Substitutions in a nanobody against a ubiquitin-like domain

The target is a ubiquitin-like domain-containing protein from Strongyloidea: MVHELFFEIVREKQHVFCDAKDTAPVLELKRIVEGVLKIPVTDQVLVRLLDDSTTNFQPLDDKKTLAESGFTVNNAKAQTPAMVALMLRGESTPIIDELSTPPPVPDAMRNEAHSQE

The starting nanobody is: QVQLVESGGGSVQAGGSLRLSCAASGSTSSIKIMGWFRQAPGKEREGVAALLIAAGKPYYADSVKGRFTVSLDNAKNTVYLQMNSLKPEDTALYYCAADSRFIGLYNDPRFYDYWGQGTQVTVSA

Folding the sequences together gives this model.
């Protein structure tokens, strides 16, 4: 069975939304980014974000399918798209600006200082 | 197939508040992202805020963060833009827009399929 997966691809202040089949290669995400942002596939490096930080990420292999890369209908839903960061060739870590939110919760009630969706 | 109608624009003094509404009708189940844009005289249309409908996740331009809030009343198919602490530089014609494709940038008007007619917001010093 082929499943539709949902992604939010982020770089700096840019948020690219897309969907793709779990049988599609990671390269398909790069092609979508090229169409939207006009950044050549060869300049792109995609990494999966494993938490709300820019230091905990997993590089994605262009030739693997999205399913082989660990994306599932449970972690890449339309309600909670899978988070991927776009880096340019030569960069060592993602650069992501804080997402816009309603006023933040007070520090006394904050469990972790992580930005959520 | 989707019709969008804005309302709630008007004149207000700096520091004041306004609440814009965008009522959607037609094939509203196809809408993935609702966006708010504005255009001041002599400037390009710019993205102000957006709401990813399925997630309820908002996005804001830096110039409005902490002052504007986007929200959805799903039962009424209506998206709101609550604008607080208004400044003269917020004066513009405000548009709501809808994206049915779930592809593109939330603040780029090229990726929105449907547009309202706009509602004027004027903030006096």
């Amino acid at each position: 069975m082929v499943h539709e997966l949902f992604f939010e691809i982020v770089r700096e202040k840019q948020h690219v939304f897309c969907d793709a089949k779990d049988t599609a290669p990671v390269l398909e995400l790069k092609r979508i980014v090229e169409g939207v942002l006009k950044i050549p596939v060869t300049d792109q490096v995609l990494v999966r974000l494993l938490d709300d930080s820019t230091t905990n990420f997993q590089p994605l292999d262009d030739k693997k399918t999205l399913a082989e890369s660990g994306f599932t209908v449970n972690n890449a839903k339309a309600q909670t798209p899978a988070m991927v960061a776009l880096m340019l060739r030569g960069e060592s870590t993602p650069i992501i600006d804080e997402l816009s939110t309603p006023p933040p919760v007070p520090d006394a009630m904050r469990n972790e200082a992580h930005s959520q969706e | 197939q989707v019709q969008l109608v804005e309302s709630g624009g008007g004149s207000v003094q700096a520091g004041g508040s306004l609440r814009l509404s965008c009522a959607a009708s037609g094939s509203t189940s196809s809408i993935k992202i609702m966006g708010w844009f504005r255009q001041a005289p002599g400037k390009e249309r710019e993205g102000v805020a957006a709401l990813l409908i399925a997630a309820g996740k908002p996005y804001y331009a830096d110039s409005v963060k902490g002052r504007f809030t986007v929200s959805l009343d799903n039962a009424k198919n209506t998206v709101y833009l609550q604008m607080n602490s208004l400044k003269p530089e917020d004066t513009a014609l405000y548009y709501c827009a809808a994206d049915s494709r779930f592809i593109g940038l939330y603040n780029d008007p090229r990726f929105y399929d449907y547009w309202g007619q706009g509602t004027q917001v004027t903030v006096s010093a």

The site centres on the target strand bearing His15 to Cys18, with Phe6 and Glu8 on another strand, Val36 and Leu37 on a helix, and Ala78, Gln79 and Pro81 in a loop. The binder's CDR2 faces Glu8 and the loop, while CDR3 meets the central strand and helix. Numbering is sequential along each chain and follows no antibody scheme. All structures and binding outcomes here are computed predictions, not measurements. Each trial modifies the template, meaning the best design so far.

1. Problem: Binder Gly56 makes no stable contact, Arg110 grazes target Val36, and Phe111 rests against that valine. What does G56N/R110K/F111Y do? Solution: It is predicted to strengthen binding and becomes the template. Tyr111 stays on Val36, while Asn56 and Lys110 have no steady partner. The pose shifts, and binder Ile103 leaves target Ile32. These contacts do not explain the gain.

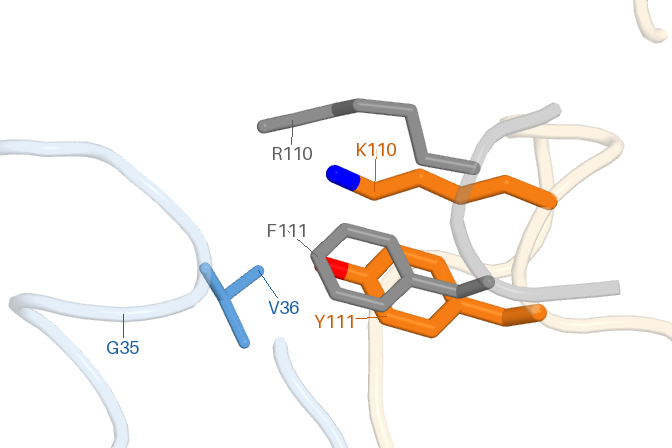
F111Y and R110K near target Gly35 and Val36, with old side chains gray, new ones orange and target residues blue. Only one of the repeated predictions is pictured each time, with dashes for its possible hydrogen bonds; the description keeps to bonds found in a majority of the models.

2. Problem: Binder Ile33 lies against target Phe17, Ala54 against Ala78 and Gln79, and Ala55 against Gln79. How do the larger side chains of I33W/A54I/A55Y fare? Solution: They are predicted to destabilize the complex greatly. No reliable pose emerges. Crowding is plausible, particularly where the alanines meet the loop, but no single substitution can be blamed.

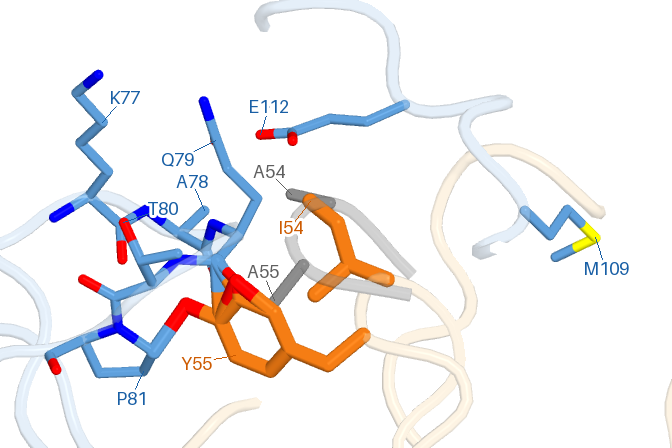
A55Y and A54I beside target Ala78, Gln79 and Pro81.

3. Problem: Binder Tyr59 hydrogen-bonds to target Glu8 and packs against Glu8, His15 and Phe17. What follows from Y59K, which puts a positive charge near that glutamate? Solution: The predicted effect is strongly negative. The binder cannot be placed with confidence. Lysine could in principle pair with Glu8, but probably cannot replace a ring that offers both a broad surface and a well-positioned hydroxyl.

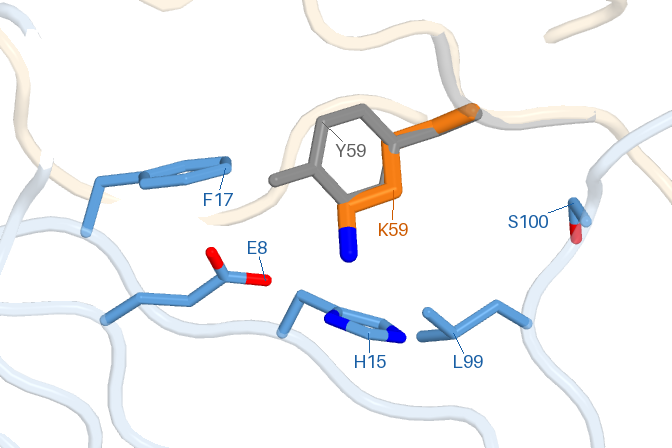
Y59K laid onto the template's pose, near target Glu8, His15 and Phe17.

4. Problem: Binder Leu52 touches target Pro81, Tyr111 touches Val36, and Asn107 has no regular partner. What is the effect of L52S/N107G/Y111G? Solution: The set is predicted to be highly deleterious. Its pose is uncertain. Removing hydrophobic surface may cost packing, and the glycines may also make CDR3 too flexible.

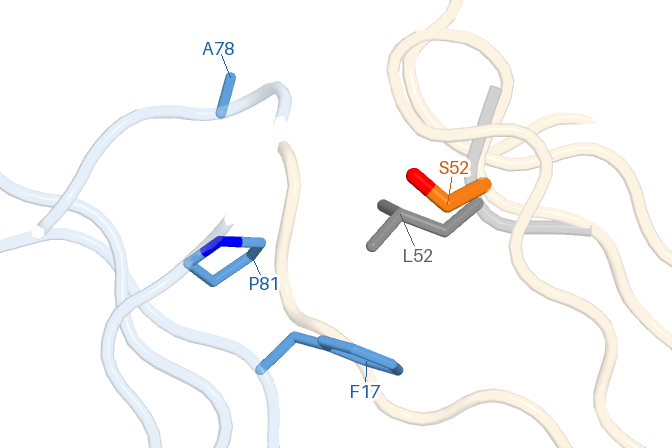
L52S on the template's pose, with target Phe17, Ala78 and Pro81.

5. Problem: The methyl group of binder Ala55 sits by target Gln79. What happens with A55I alone? Solution: It is predicted to weaken binding. There is no dependable structure to inspect, but this isolated change suggests that the space beside the target loop suits a methyl better than a branched side chain.

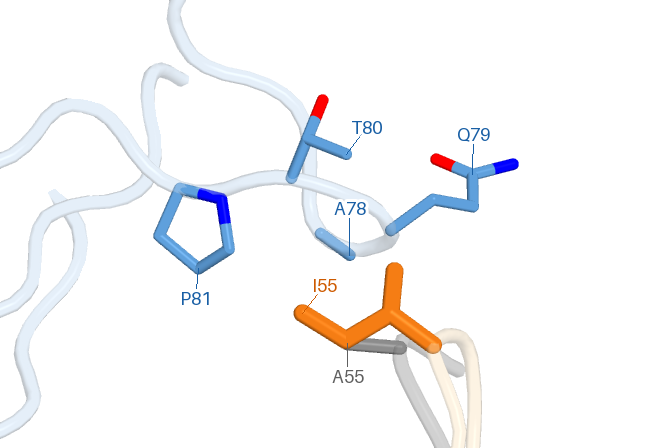
A55I superimposed on the template's pose, beside target Ala78 to Pro81.

6. Problem: Binder Leu52 meets target Pro81, Tyr59 engages Glu8, His15 and Phe17, and Tyr106 brushes His15 and Phe17. How does L52V/Y59S/Y106T compare? Solution: A large destabilization is predicted. No clear binding arrangement appears. All three side chains shrink, and trial 3 suggests that losing Tyr59 could be enough to account for the result.

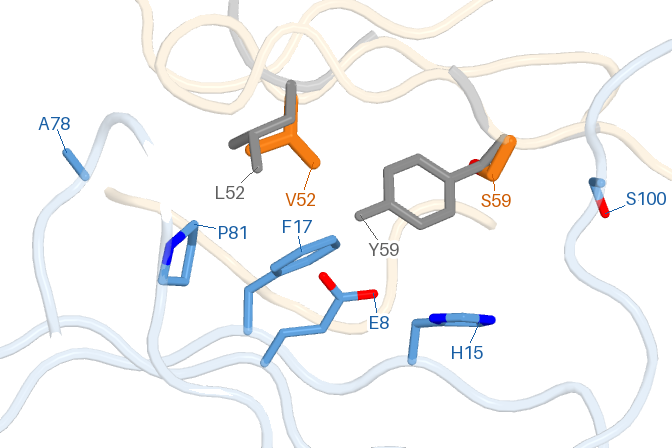
Y59S and L52V on the template's pose, with target Glu8, His15, Phe17 and Pro81.

7. Problem: Binder Gly104 forms a backbone hydrogen bond with target Phe17, while Ala55 contacts Gln79 and Tyr111 contacts Val36. What comes of A55V/G104I/Y111W? Solution: Binding is predicted to be much weaker. The pose is unresolved. Glycine lets backbones approach closely, so isoleucine may obstruct that pairing, though added bulk at the other positions could also matter.

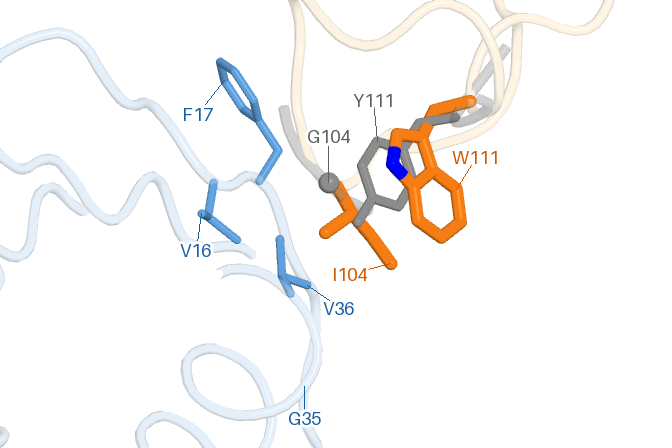
G104I and Y111W with target Val16, Phe17, Gly35 and Val36.

8. Problem: A55S/Y59H/G104V alters the binder's contact with target Gln79, its ring against Glu8, His15 and Phe17, and its backbone partner for Phe17. Which way does binding move? Solution: The predicted effect is sharply negative. Again no trustworthy pose results. Histidine lacks tyrosine's reach and valine may crowd the strand, but their contributions cannot be separated from that of Ser55.

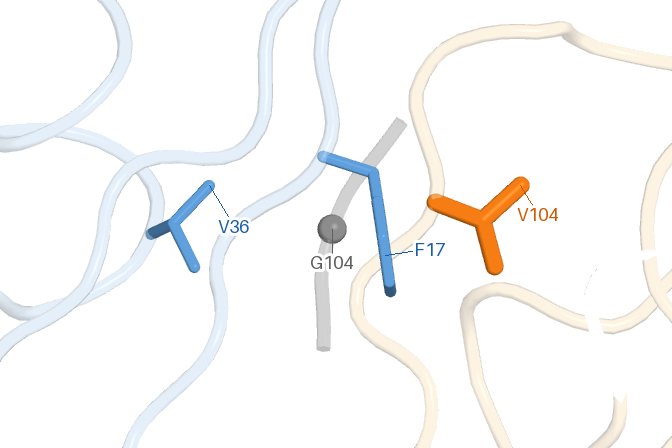
G104V laid onto the template's pose, near target Phe17 and Val36.

9. Problem: Binder Ile33, in CDR1, leans on target Phe17, whereas Ile53 and Asp99 make no lasting target contact. What does I33L/I53V/D99S achieve? Solution: It is predicted to stabilize the complex greatly and becomes the template. Leu33 stays on Phe17, and Val53 and Ser99 still lack partners. Elsewhere, binder Lys65 gains a salt bridge to target Glu98, and Phe102 gains a backbone hydrogen bond to Asp19, while Leu52 leaves Pro81. The benefit may be indirect, with the loops settling into a better fit, and cannot be assigned to one substitution.

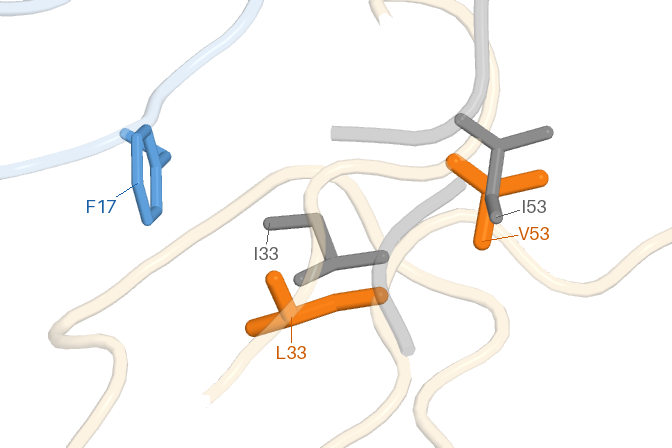
I33L and I53V shown with target Phe17.

10. Problem: Binder Phe102 nestles among target Phe6, Phe17, Cys18 and Pro81, with backbone hydrogen bonds to Cys18 and Asp19. Binder Leu33 presses on Phe17, which Tyr106 only skims. How does L33Y/F102Y/Y106I fare? Solution: It is predicted to be deleterious. Tyr33 loses Phe17. Tyr102 packs against Asp19 but gives up Pro81 and its backbone bonds. Ile106 gains a backbone bond to target His15 and firmer contact with Phe17, apparently too little compensation. The hydroxyl at 102 may fit poorly in this largely nonpolar patch.

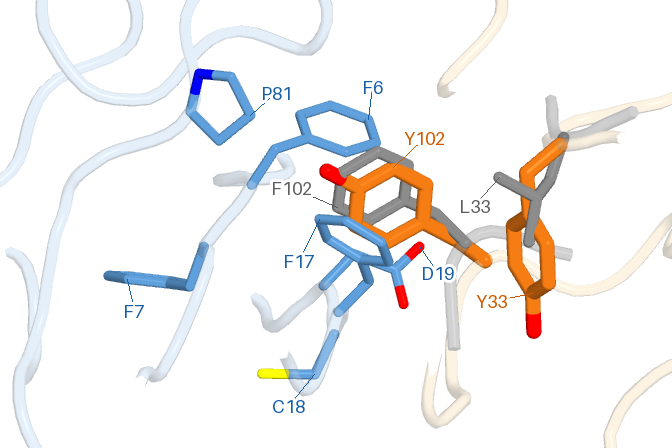
F102Y and L33Y among target Phe6, Phe17, Cys18, Asp19 and Pro81.

11. Problem: Binder Leu105 contacts target Val16, Val36 and Leu37, Tyr59 holds Glu8, His15 and Phe17, and Tyr106 grazes Phe17. What results from Y59L/L105V/Y106L? Solution: The combination is predicted to weaken binding severely. Leu59 has no steady contact, Val105 keeps only Val36, and Leu106 brushes target Glu117. The binder shifts, gaining salt bridges from its Lys32 to target Glu4 and Asp19 but losing its hold on Gln79 and Glu8. Tyr59 probably helps position all of CDR2.

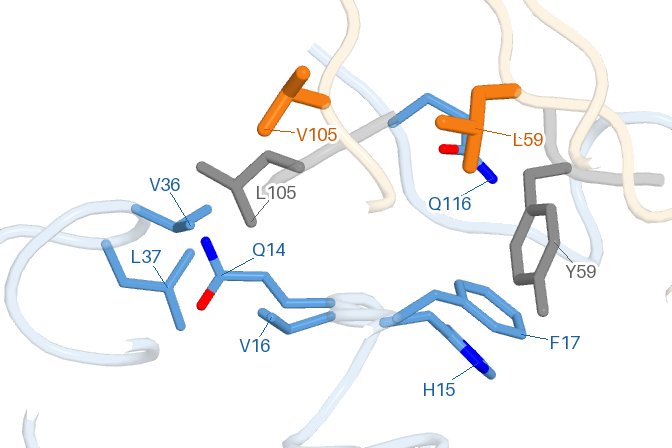
L105V and Y59L with target His15, Val16, Phe17, Val36 and Leu37.

12. Problem: Binder Leu105 has hydrophobic target neighbours in Val16, Val36 and Leu37. What does the polar substitution L105Q do? Solution: It is predicted to be beneficial and joins the template. Gln105 retains Val36 and Leu37 but releases Val16. No new hydrogen bond appears, so the contacts leave the gain unexplained. Perhaps its methylene groups preserve packing on the helix while its amide tolerates partial exposure to water.

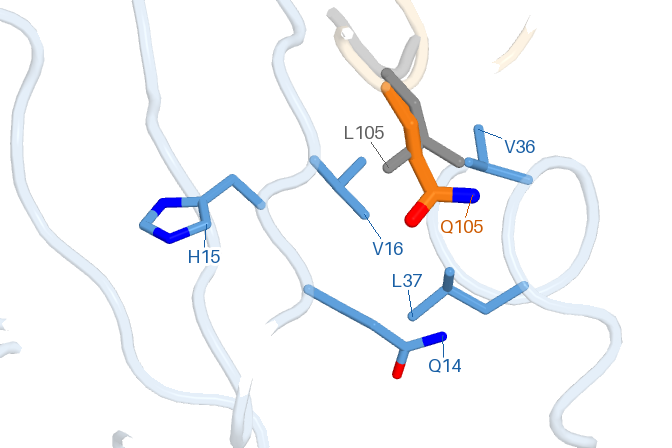
L105Q near target Val16, Val36 and Leu37.

13. Problem: Binder Phe102 covers target Phe6, Phe17, Cys18 and Pro81 and bonds to the Asp19 backbone. Binder Ile103 lightly touches Phe17 and Cys18, as Tyr106 does His15 and Phe17. What is expected of F102S/I103W/Y106F? Solution: The complex is predicted to be far less stable. Ser102 keeps only the backbone bond. Trp103 packs against target Cys18, Ile32 and Val36, Phe106 remains marginal, and binder Gln105 loses Leu37. A new ring at 103 seemingly cannot make up for the one removed at 102.

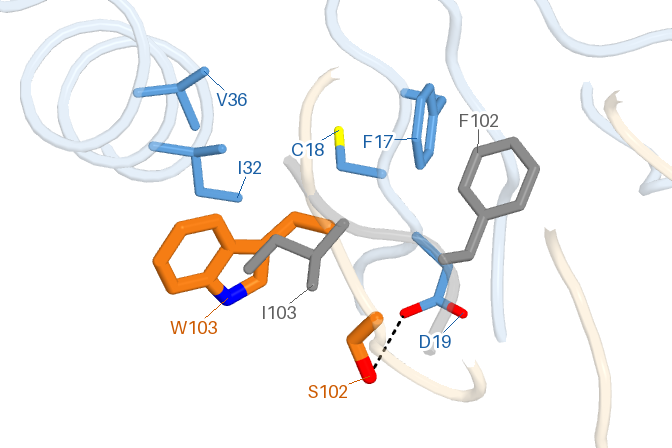
F102S and I103W near target Phe17, Cys18, Asp19, Ile32 and Val36, with the old binder laid onto the new pose.

14. Problem: Target Phe17 packs with binder Leu33, shares a backbone bond with Gly104 and, like Cys18, just touches Ile103. How does L33F/I103L/G104S compare? Solution: A strongly negative effect is predicted. Phe33 and Ser104 preserve their Phe17 contacts, and Leu103 makes only glancing ones. However, the pose shifts: binder Leu52 trades Phe17 for Pro81, and Gln105 leaves target Val36 and Leu37. Extra bulk at 33 or 104 may tilt CDR3 on the helix.

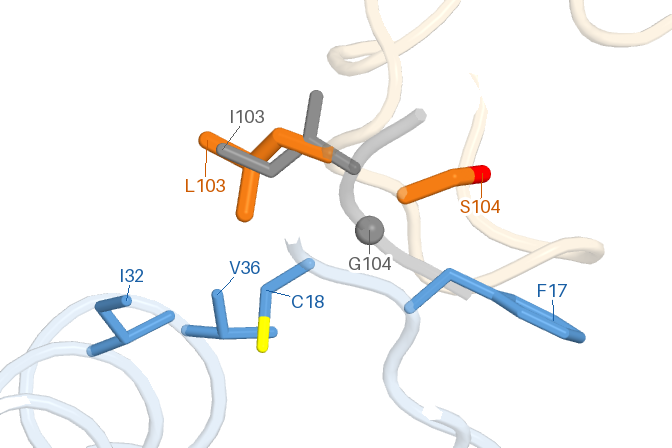
G104S and I103L with target Phe17, Cys18, Ile32 and Val36.

15. Problem: Binder Lys110 lies near the like charge of target Lys38, Pro58 has no stable partner, and Tyr59 engages Glu8, His15 and Phe17. What does P58V/Y59T/K110D do? Solution: It is predicted to be severely deleterious. In a shifted pose, Val58 forms a backbone bond with target Thr101 and touches Pro103, Asp110 has no steady contact, and Thr59 retains only His15. Losing the tyrosine probably outweighs both the new contacts and any relief of repulsion.

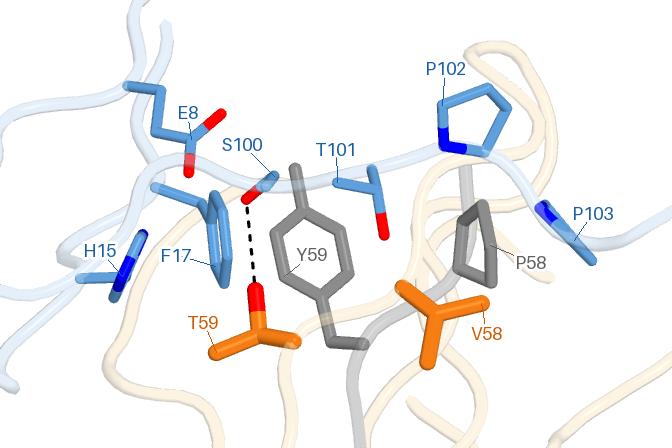
Y59T and P58V with target Glu8, His15, Phe17, Thr101 and Pro103.

The best design comes from trial 12, carries I33L/I53V/G56N/D99S/L105Q/R110K/F111Y, and is predicted to bind far more strongly than the start: QVQLVESGGGSVQAGGSLRLSCAASGSTSSIKLMGWFRQAPGKEREGVAALLVAANKPYYADSVKGRFTVSLDNAKNTVYLQMNSLKPEDTALYYCAASSRFIGQYNDPKYYDYWGQGTQVTVSA

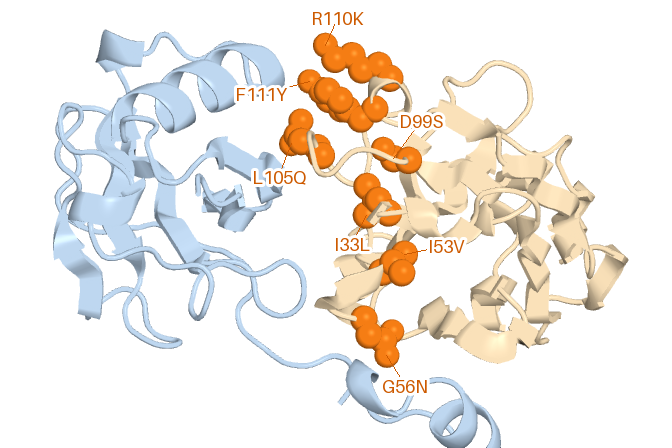
The final complex, with the target pale blue, the binder pale orange and side chains that differ from the start as orange spheres.

The predictions favor a binder that surrounds target Phe17 and pairs with its strand. That means tyrosine at binder position 59 for packing and a hydrogen bond to Glu8, phenylalanine at 102 for the nonpolar patch, and glycine at 104 for a close backbone approach. Alanine at 55 suits the target loop, and glutamine at 105 suits the helix better than leucine. Leu33 and Tyr111 also fit, though each arrives with other substitutions. Salt bridges from binder Lys57, Asp62 and Lys65 to target Glu8, Lys13 and Glu98, respectively, complete the modelled interface.

The clearest changes to avoid are replacing Tyr59 and enlarging Ala55. On the evidence of combined substitutions only, the predictions also disfavor aromatic residues at 33, smaller residues at 52, replacements for Phe102 and any side chain at 104. New contacts elsewhere do not offset disruption of this core in any of these trials.